# Mutating a minibinder against a DUF411 domain-containing protein

The target is a DUF411 domain-containing protein from Hyphomicrobiales.

Target sequence: MNWRQLLLSSAMVALSASAALAQTVEVFKDANCGCCGGWIAHMRQNGFTVAAANVTPERMDQIKAKAGLTEDTSSCHTAFIGGYFVEGHVPAQDVIRLLAERPDAMGLTAPGMPLGSPGMDGAGVEPYEVLLVLDGGRTEVFASH

Starting minibinder: DEEVDGEYTLDPEFDVDTYFAFFFKYRELDKEARANGFDAASLAKVRAVYRASMAFFRKHLRQ

Structure prediction before any mutation:
């Protein structure tokens, strides 16, 4: 077996994988948020690059307000991708569908920390909804889990 | 782009207003491009400009 052939094959695969990672999720979170880390890992496993900024609670409130989030649509972390917010433990597949469909909306939210959502492993499983947040703050069900 | 796989503390001087001005402008540009029937290659260019702008902001957020 030729080591040069193995290295070239590995390099080609790595380059292809890097080219597929075209989108970055901008995450704002509290430094002590453990479940946020689980969600970030989930997004990375599904082909996203993640830039995670630790912010103070006061700065987090500013960011959520500027994004158009309200008390009813908020969660533990706030992320941005492709011109949308992604609030809380939203599955990567819903983010992928959001970016494919690009509805006239502000973003997605999974309010709270639903058991069984990405980053909430080991706590059980409960049904939950991912909501599409429209201009003006109205919501529609985007996905049911 | 190697800087995007990390965790960092947001610069206290980070200009939230400027960040969201770019964010909302991009959303409007992408919506307008789709409404004008831009093909996938043209839309990819709009989206690449946004990603480059966000990469620039990330470099400043770590200082």
């Amino acid at each position: 077996m030729n080591w040069r052939q193995l290295l070239l094959s590995s390099a080609m695969v790595a380059l292809s994988a890097s080219a597929a990672l075209a989108q970055t999720v901008e995450v704002f979170k509290d430094a002590n948020c453990g479940c946020c880390g689980g969600w970030i890992a989930h997004m990375r496993q599904n082909g996203f690059t993640v830039a995670a900024a630790n912010v103070t609670p006061e700065r987090m409130d500013q960011i959520k307000a500027k994004a158009g989030l309200t008390e009813d649509t908020s969660s533990c972390h706030t992320a941005f991708i492709g011109g949308y917010f992604v609030e809380g433990h939203v599955p990567a597949q819903d983010v992928i569908r959001l970016l494919a469909e690009r509805p006239d909306a502000m973003g997605l939210t999974a309010p709270g920390m639903p058991l069984g959502s990405p980053g909430m492993d080991g706590a059980g499983v409960e049904p939950y909804e991912v909501l599409l947040v429209l201009d003006g703050g109205r919501t529609e069900v985007f996905a049911s889990h | 782009d190697e800087e995007v796989d990390g965790e960092y503390t947001l610069d206290p001087e980070f200009d939230v207003d400027t960040y969201f001005a770019f964010f909302f402008k991009y959303r409007e540009l992408d919506k307008e491009a789709r409404a004008n029937g831009f093909d996938a290659a043209s839309l990819a260019k709009v989206r690449a400009v946004y990603r480059a702008s966000m990469a620039f902001f990330r470099k400043h957020l770590r200082q």

All structures and binding effects here are computed predictions, not laboratory measurements.

## 1. What does E7D/T18V/M54R do?

The binder's strand residue Glu7 forms a salt bridge with the target's Lys29 and a hydrogen bond with its Asn54. In the binder's helices, Thr18 has no stable contact and Met54 grazes target Glu26.

Predicted binding is greatly improved, and all three mutations are kept. Asp7 gives up Glu7's bonds and Val18 stays uninvolved, but Arg54 pairs with Glu26. That charge match may help, though no mutation is tested alone.

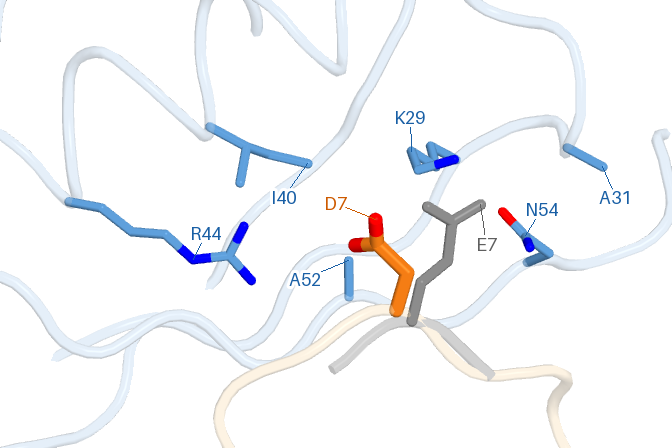
E7D near target Lys29, Arg44 and Asn54, with the old side chain gray, the new one orange and target residues blue. Throughout, dashed lines are the polar contacts of just the one model drawn; the text goes by what most predictions agree on, which may be fewer bonds.

## 2. How does L10V fare?

The binder's Leu10 rests against target Phe28, Ala53 and Val55, and its backbone bonds to Asn54.

The candidate is a far poorer predicted binder. Val10 retains only Ala53, so it is probably too short to cover this hydrophobic patch.

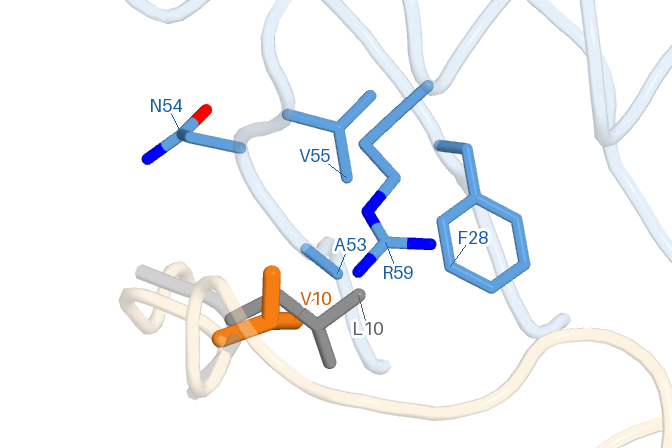
L10V beside target Phe28, Ala53 and Val55.

## 3. What follows from Y8P?

Tyr8 joins the binder's strand to the target's through backbone hydrogen bonds with Ala52 and Asn54.

The mutation is predicted to be strongly deleterious. The binder repositions, leaving Pro8 against target Thr49 and Ala51. Proline lacks an amide hydrogen, which likely disrupts strand pairing.

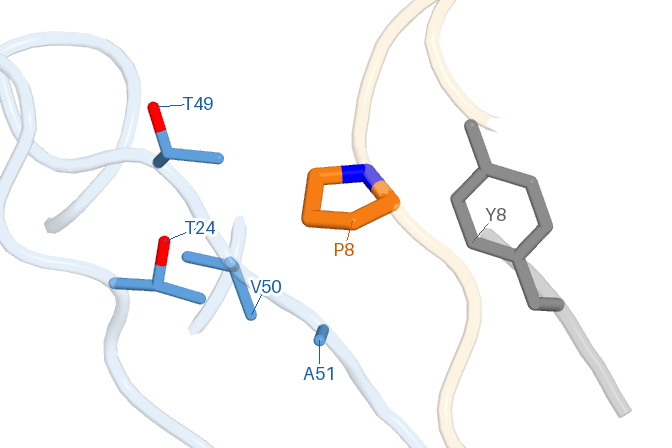
Y8P near target Thr49 and Ala51, with the old binder laid onto the new pose.

## 4. How about E3S/K31Y/R54P?

The binder's loop residue Glu3 hydrogen-bonds to target Thr24, while Lys31 and Arg54 form salt bridges with target Asp104 and Glu26, respectively.

This candidate underperforms badly in silico. Ser3 touches target Thr49, and both salt bridges vanish. Those losses could be responsible, as could proline distorting the second helix.

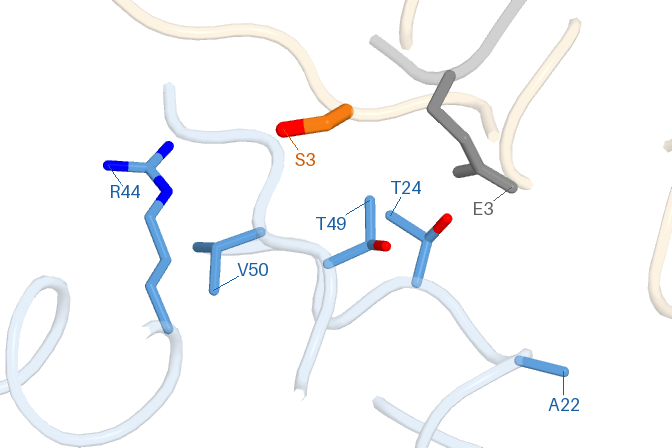
E3S near target Thr24 and Thr49.

## 5. Where does Y8A/Y26L/F57Y lead?

Besides strand-pairing Tyr8, this changes the binder's Tyr26, which contacts target Gln23, Gly82 and Gly83, and Phe57, which lies against target Glu26 and Phe28.

It is predicted to bind much worse. No reliable bound arrangement emerges, so contacts cannot identify the cause.

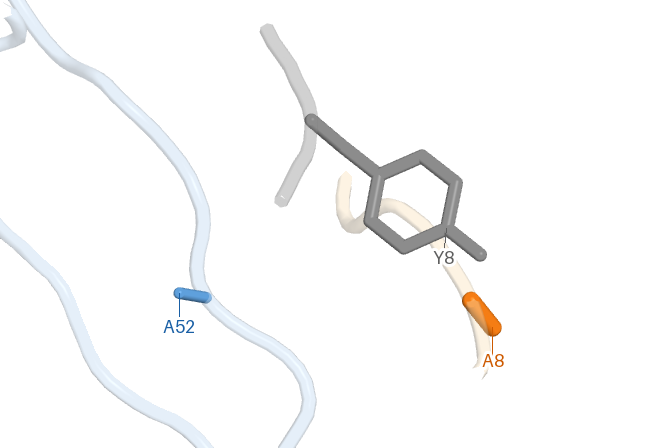
Y8A near target Ala52, with the variant laid onto the earlier design's pose.

## 6. What comes of R34L/F57S?

The binder's Arg34 leans against the target's like-charged Arg102, and Phe57 covers target Glu26 and Phe28.

Predicted binding is sharply reduced. Leu34 still meets Arg102, but Ser57 loses Phe28, and the binder slides, breaking Tyr8's bonds to target Asn54. Losing the aromatic ring is a plausible but unproven cause.

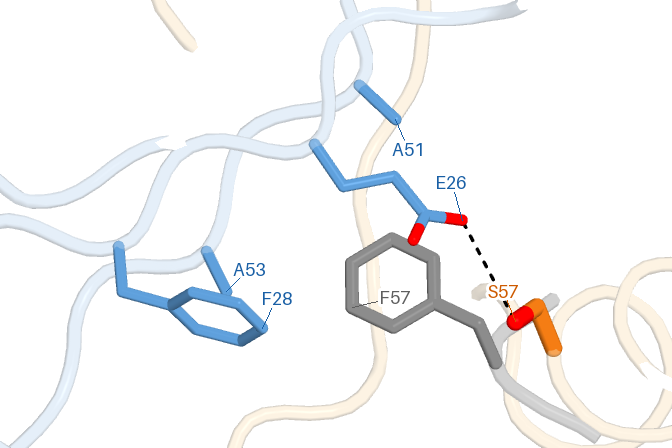
F57S beside target Glu26 and Phe28.

## 7. What happens with Y8H/F20G?

The binder's Tyr8 pairs with the target strand, while Phe20, in the first helix, nestles among target Ile63, Lys66, Ala67 and Phe80.

The pair is predicted to be highly deleterious, and the complex cannot be modelled with confidence. Glycine probably empties that hydrophobic site and loosens the helix, although His8 may contribute.

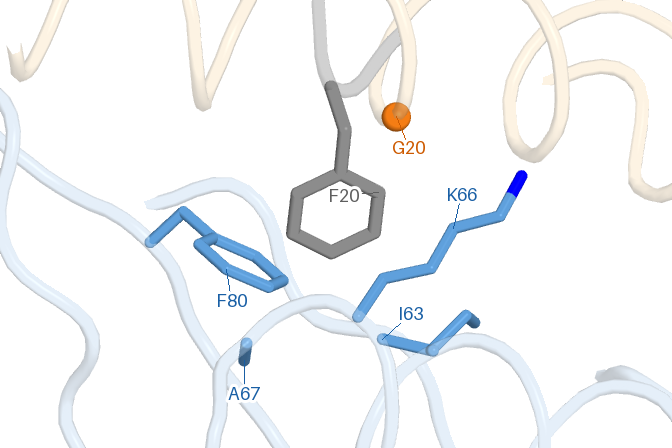
F20G among target Ile63, Lys66, Ala67 and Phe80.

## 8. Does Y50H make a difference?

Tyr50, in the binder's second helix, touches target Gln23 and hydrogen-bonds to the backbone of Thr24.

Predicted binding is essentially unchanged, and the mutation is not kept. His50 holds on to Gln23 alone, suggesting that the hydrogen bond is dispensable.

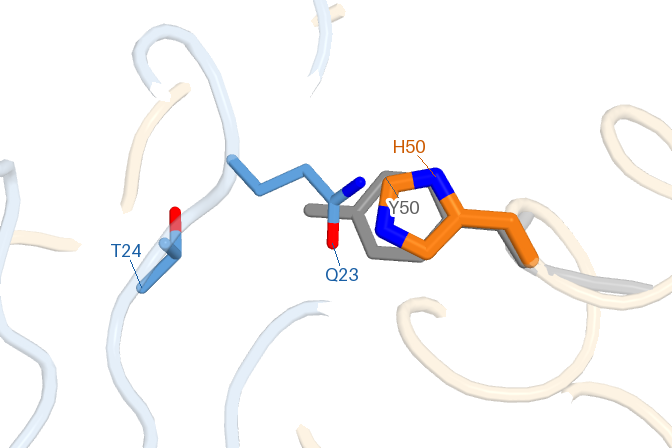
Y50H beside target Gln23 and Thr24.

## 9. What is the effect of V16T?

The binder's Val16 sits against Arg59, Gln62 and Ile63 on a target helix.

The candidate is predicted to bind far worse. Thr16 contacts target Lys66 instead. Threonine matches valine in size, so its hydroxyl probably suits this spot beside Ile63 less well than a methyl group.

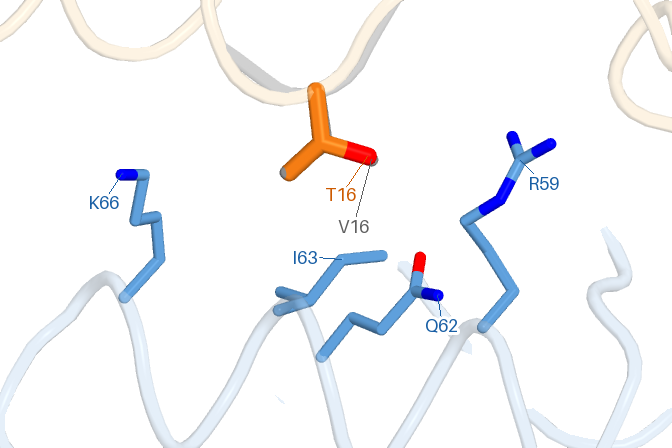
V16T near target Arg59, Gln62, Ile63 and Lys66.

## 10. How does F38N compare?

Phe38, in a binder loop, only brushes target Arg102.

The candidate outperforms the best design so far in silico and replaces it. Asn38 is just as peripheral. Elsewhere, binder Phe24 gains target Met106, while binder Arg27 loses its salt bridge to target Asp135. These contacts offer no clear explanation.

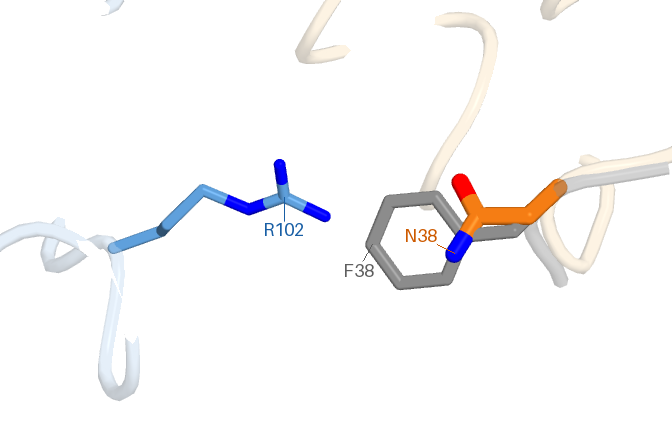
F38N near target Arg102.

## 11. What does R34G change?

The binder's Arg34 hydrogen-bonds to the backbone of target Arg102, while their positive side chains lie together.

The mutation is predicted to be neutral and is set aside. Gly34 makes no lasting contact, so relief from repulsion may offset the lost bond. This also points toward F57S as the problem in candidate 6.

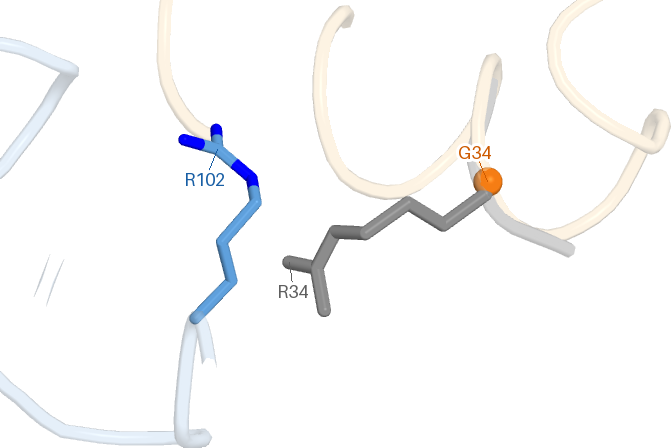
R34G near target Arg102.

## 12. How does F23V/R27H do?

The binder's Phe23 lies on target Phe80, Gly83 and Tyr84. One helical turn along, Arg27 touches target Met106 and bonds to the backbones of Gly83 and Ala105.

Predicted binding is reduced. Val23 loses Tyr84, and His27 picks it up but forms neither hydrogen bond. Both replacements may simply be too short.

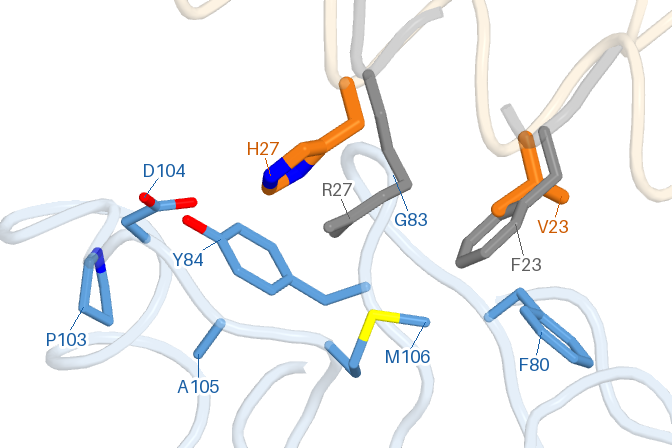
F23V/R27H near target Phe80, Gly83, Tyr84, Ala105 and Met106.

## 13. What about G6M/D7V?

In the binder's strand, Gly6 shares a backbone hydrogen bond with target Ala52, which Asp7 only skims.

The candidate performs about equally in silico and is not adopted. Met6 loses the bond and Val7 grazes target Asn54, suggesting that this end of the strand is forgiving.

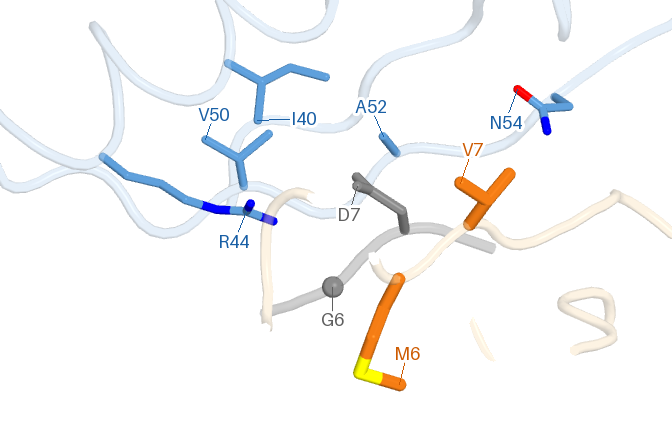
G6M/D7V near target Arg44, Ala52 and Asn54.

## 14. Does E13D matter?

The binder's loop residue Glu13 has no persistent contact with the target.

Predicted binding stays level, so Glu13 remains. Asp13 is equally detached and carries the same charge, which likely explains the result.

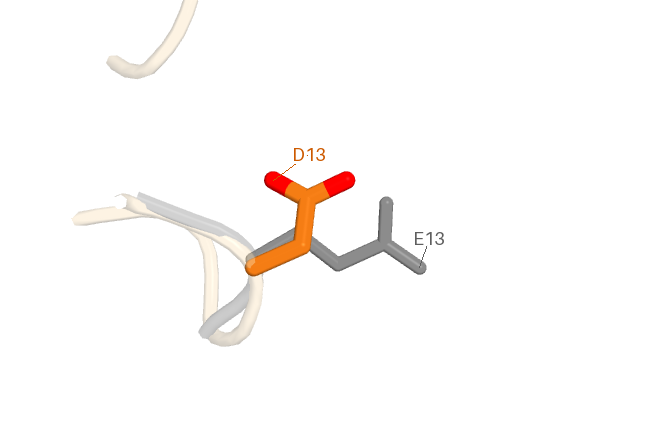
E13D, with no target residue close enough to draw.

## 15. What does Y26D/Y50W bring?

The binder's Tyr26 hydrogen-bonds to target Gln23 and covers Gly82 and Gly83. Tyr50 contacts target Gln23 and Thr24.

The result is a poorer predicted binder. Asp26 keeps only Gly83, while Trp50 touches Gln23 and Gly82. Since position 50 tolerates histidine, removing the flat ring from the glycines is the likelier cause, though tryptophan's bulk could matter.

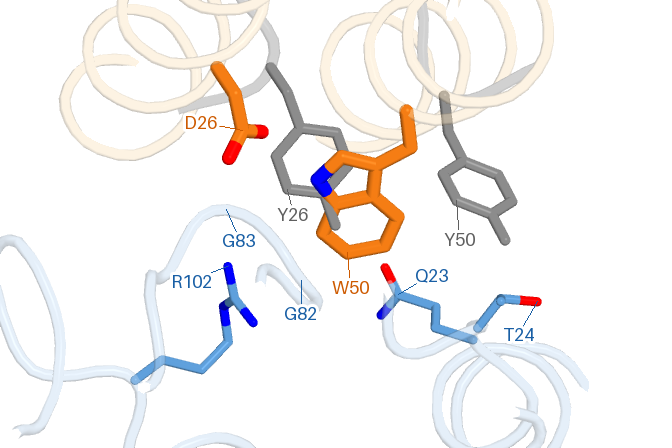
Y26D/Y50W near target Gln23, Thr24, Gly82 and Gly83.

## 16. What results from T9E?

Thr9, in the binder's strand, makes glancing contact with target Asn54.

The change is predicted to be neutral, and the best design so far stands. Glu9 hydrogen-bonds to Asn54, but that may gain little over bonding to water.

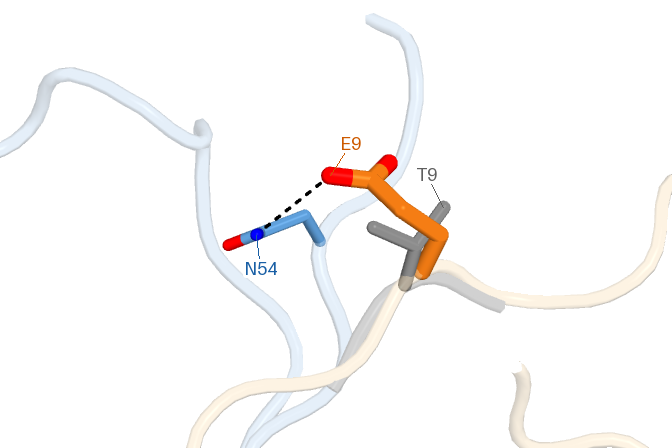
T9E beside target Asn54.

## 17. How does L10Y/R27L/D30G turn out?

The binder's Leu10 covers target Phe28, Ala53 and Val55. Arg27 bonds to the target backbone at Gly83 and Ala105, and Asp30 pairs with target Arg102.

The candidate underperforms by a wide margin in silico. Tyr10 preserves leucine's contacts, but Leu27 keeps only target Met106 and Gly30 loses the salt bridge. The missing polar bonds, or glycine weakening the helix, seem likely causes.

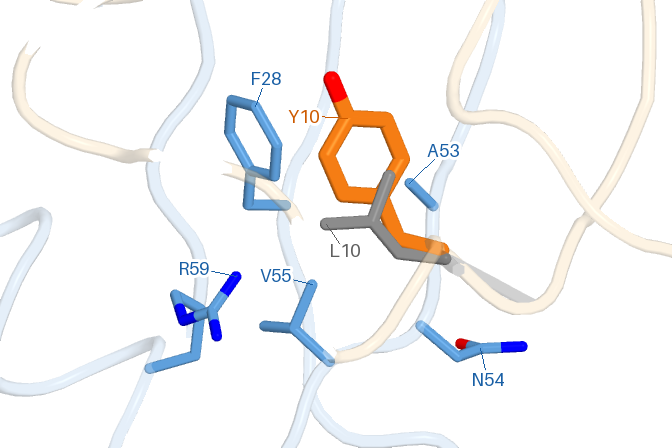
L10Y beside target Phe28, Ala53 and Val55.

## 18. What does V4I/T9E do?

The binder's loop residue Val4 lightly touches target Val50 and Ala51, and Thr9 grazes target Asn54.

The pair is predicted to be beneficial and is kept. Ile4 settles against target Thr24 and Ala51, while Glu9 bonds to Asn54. Because T9E alone is neutral, isoleucine's extra reach probably supplies the gain.

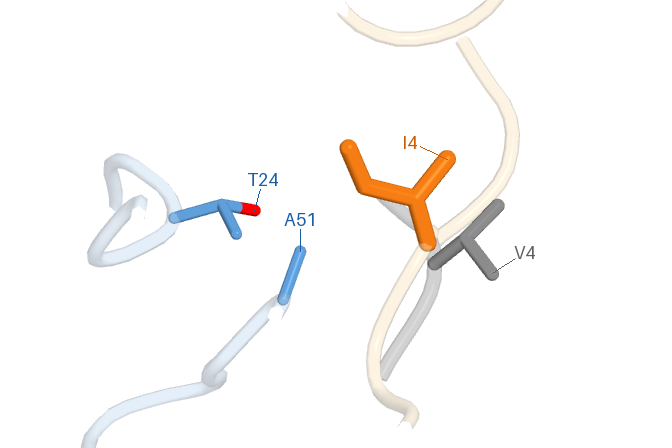
V4I beside target Thr24 and Ala51.

## What this target wants

The best design overall carries V4I/E7D/T9E/T18V/F38N/M54R and is predicted to bind far better than the start, with a confidently modelled interface.

Final sequence: DEEIDGDYELDPEFDVDVYFAFFFKYRELDKEARANGNDAASLAKVRAVYRASRAFFRKHLRQ

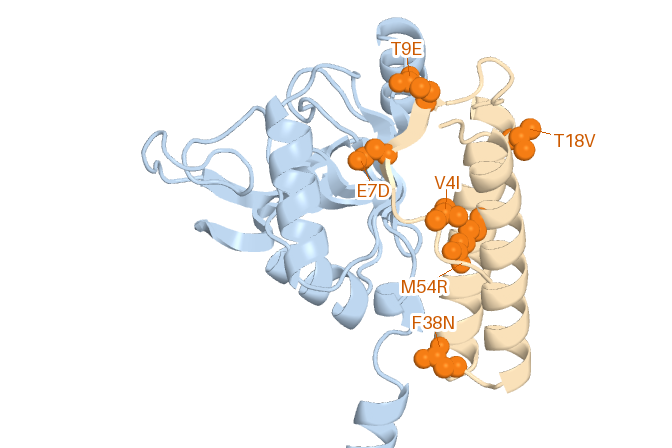
The final complex, with the target pale blue, the binder pale orange and side chains that differ from the start as orange spheres.

The predictions favor a binder strand paired with target Ala52 and Asn54, with Tyr8 retained and Ile4 nearby. They also favor hydrophobic coverage: a leucine-sized residue at binder position 10 and nonpolar valine at 16. Judging from combined mutations, aromatic rings suit binder positions 20 and 23 around target Phe80, 26 over Gly82 and Gly83, and 57 against Phe28.

With the same caveat, the predictions favor binder Arg27 for bonding to the target backbone, and Asp30, Lys31 and Arg54 to complement target Arg102, Asp104 and Glu26. Binder positions 6, 7, 9, 13, 34 and 50 appear more tolerant. The changes to avoid are proline in the pairing strand, a polar group at 16, and smaller side chains over the target's hydrophobic patches.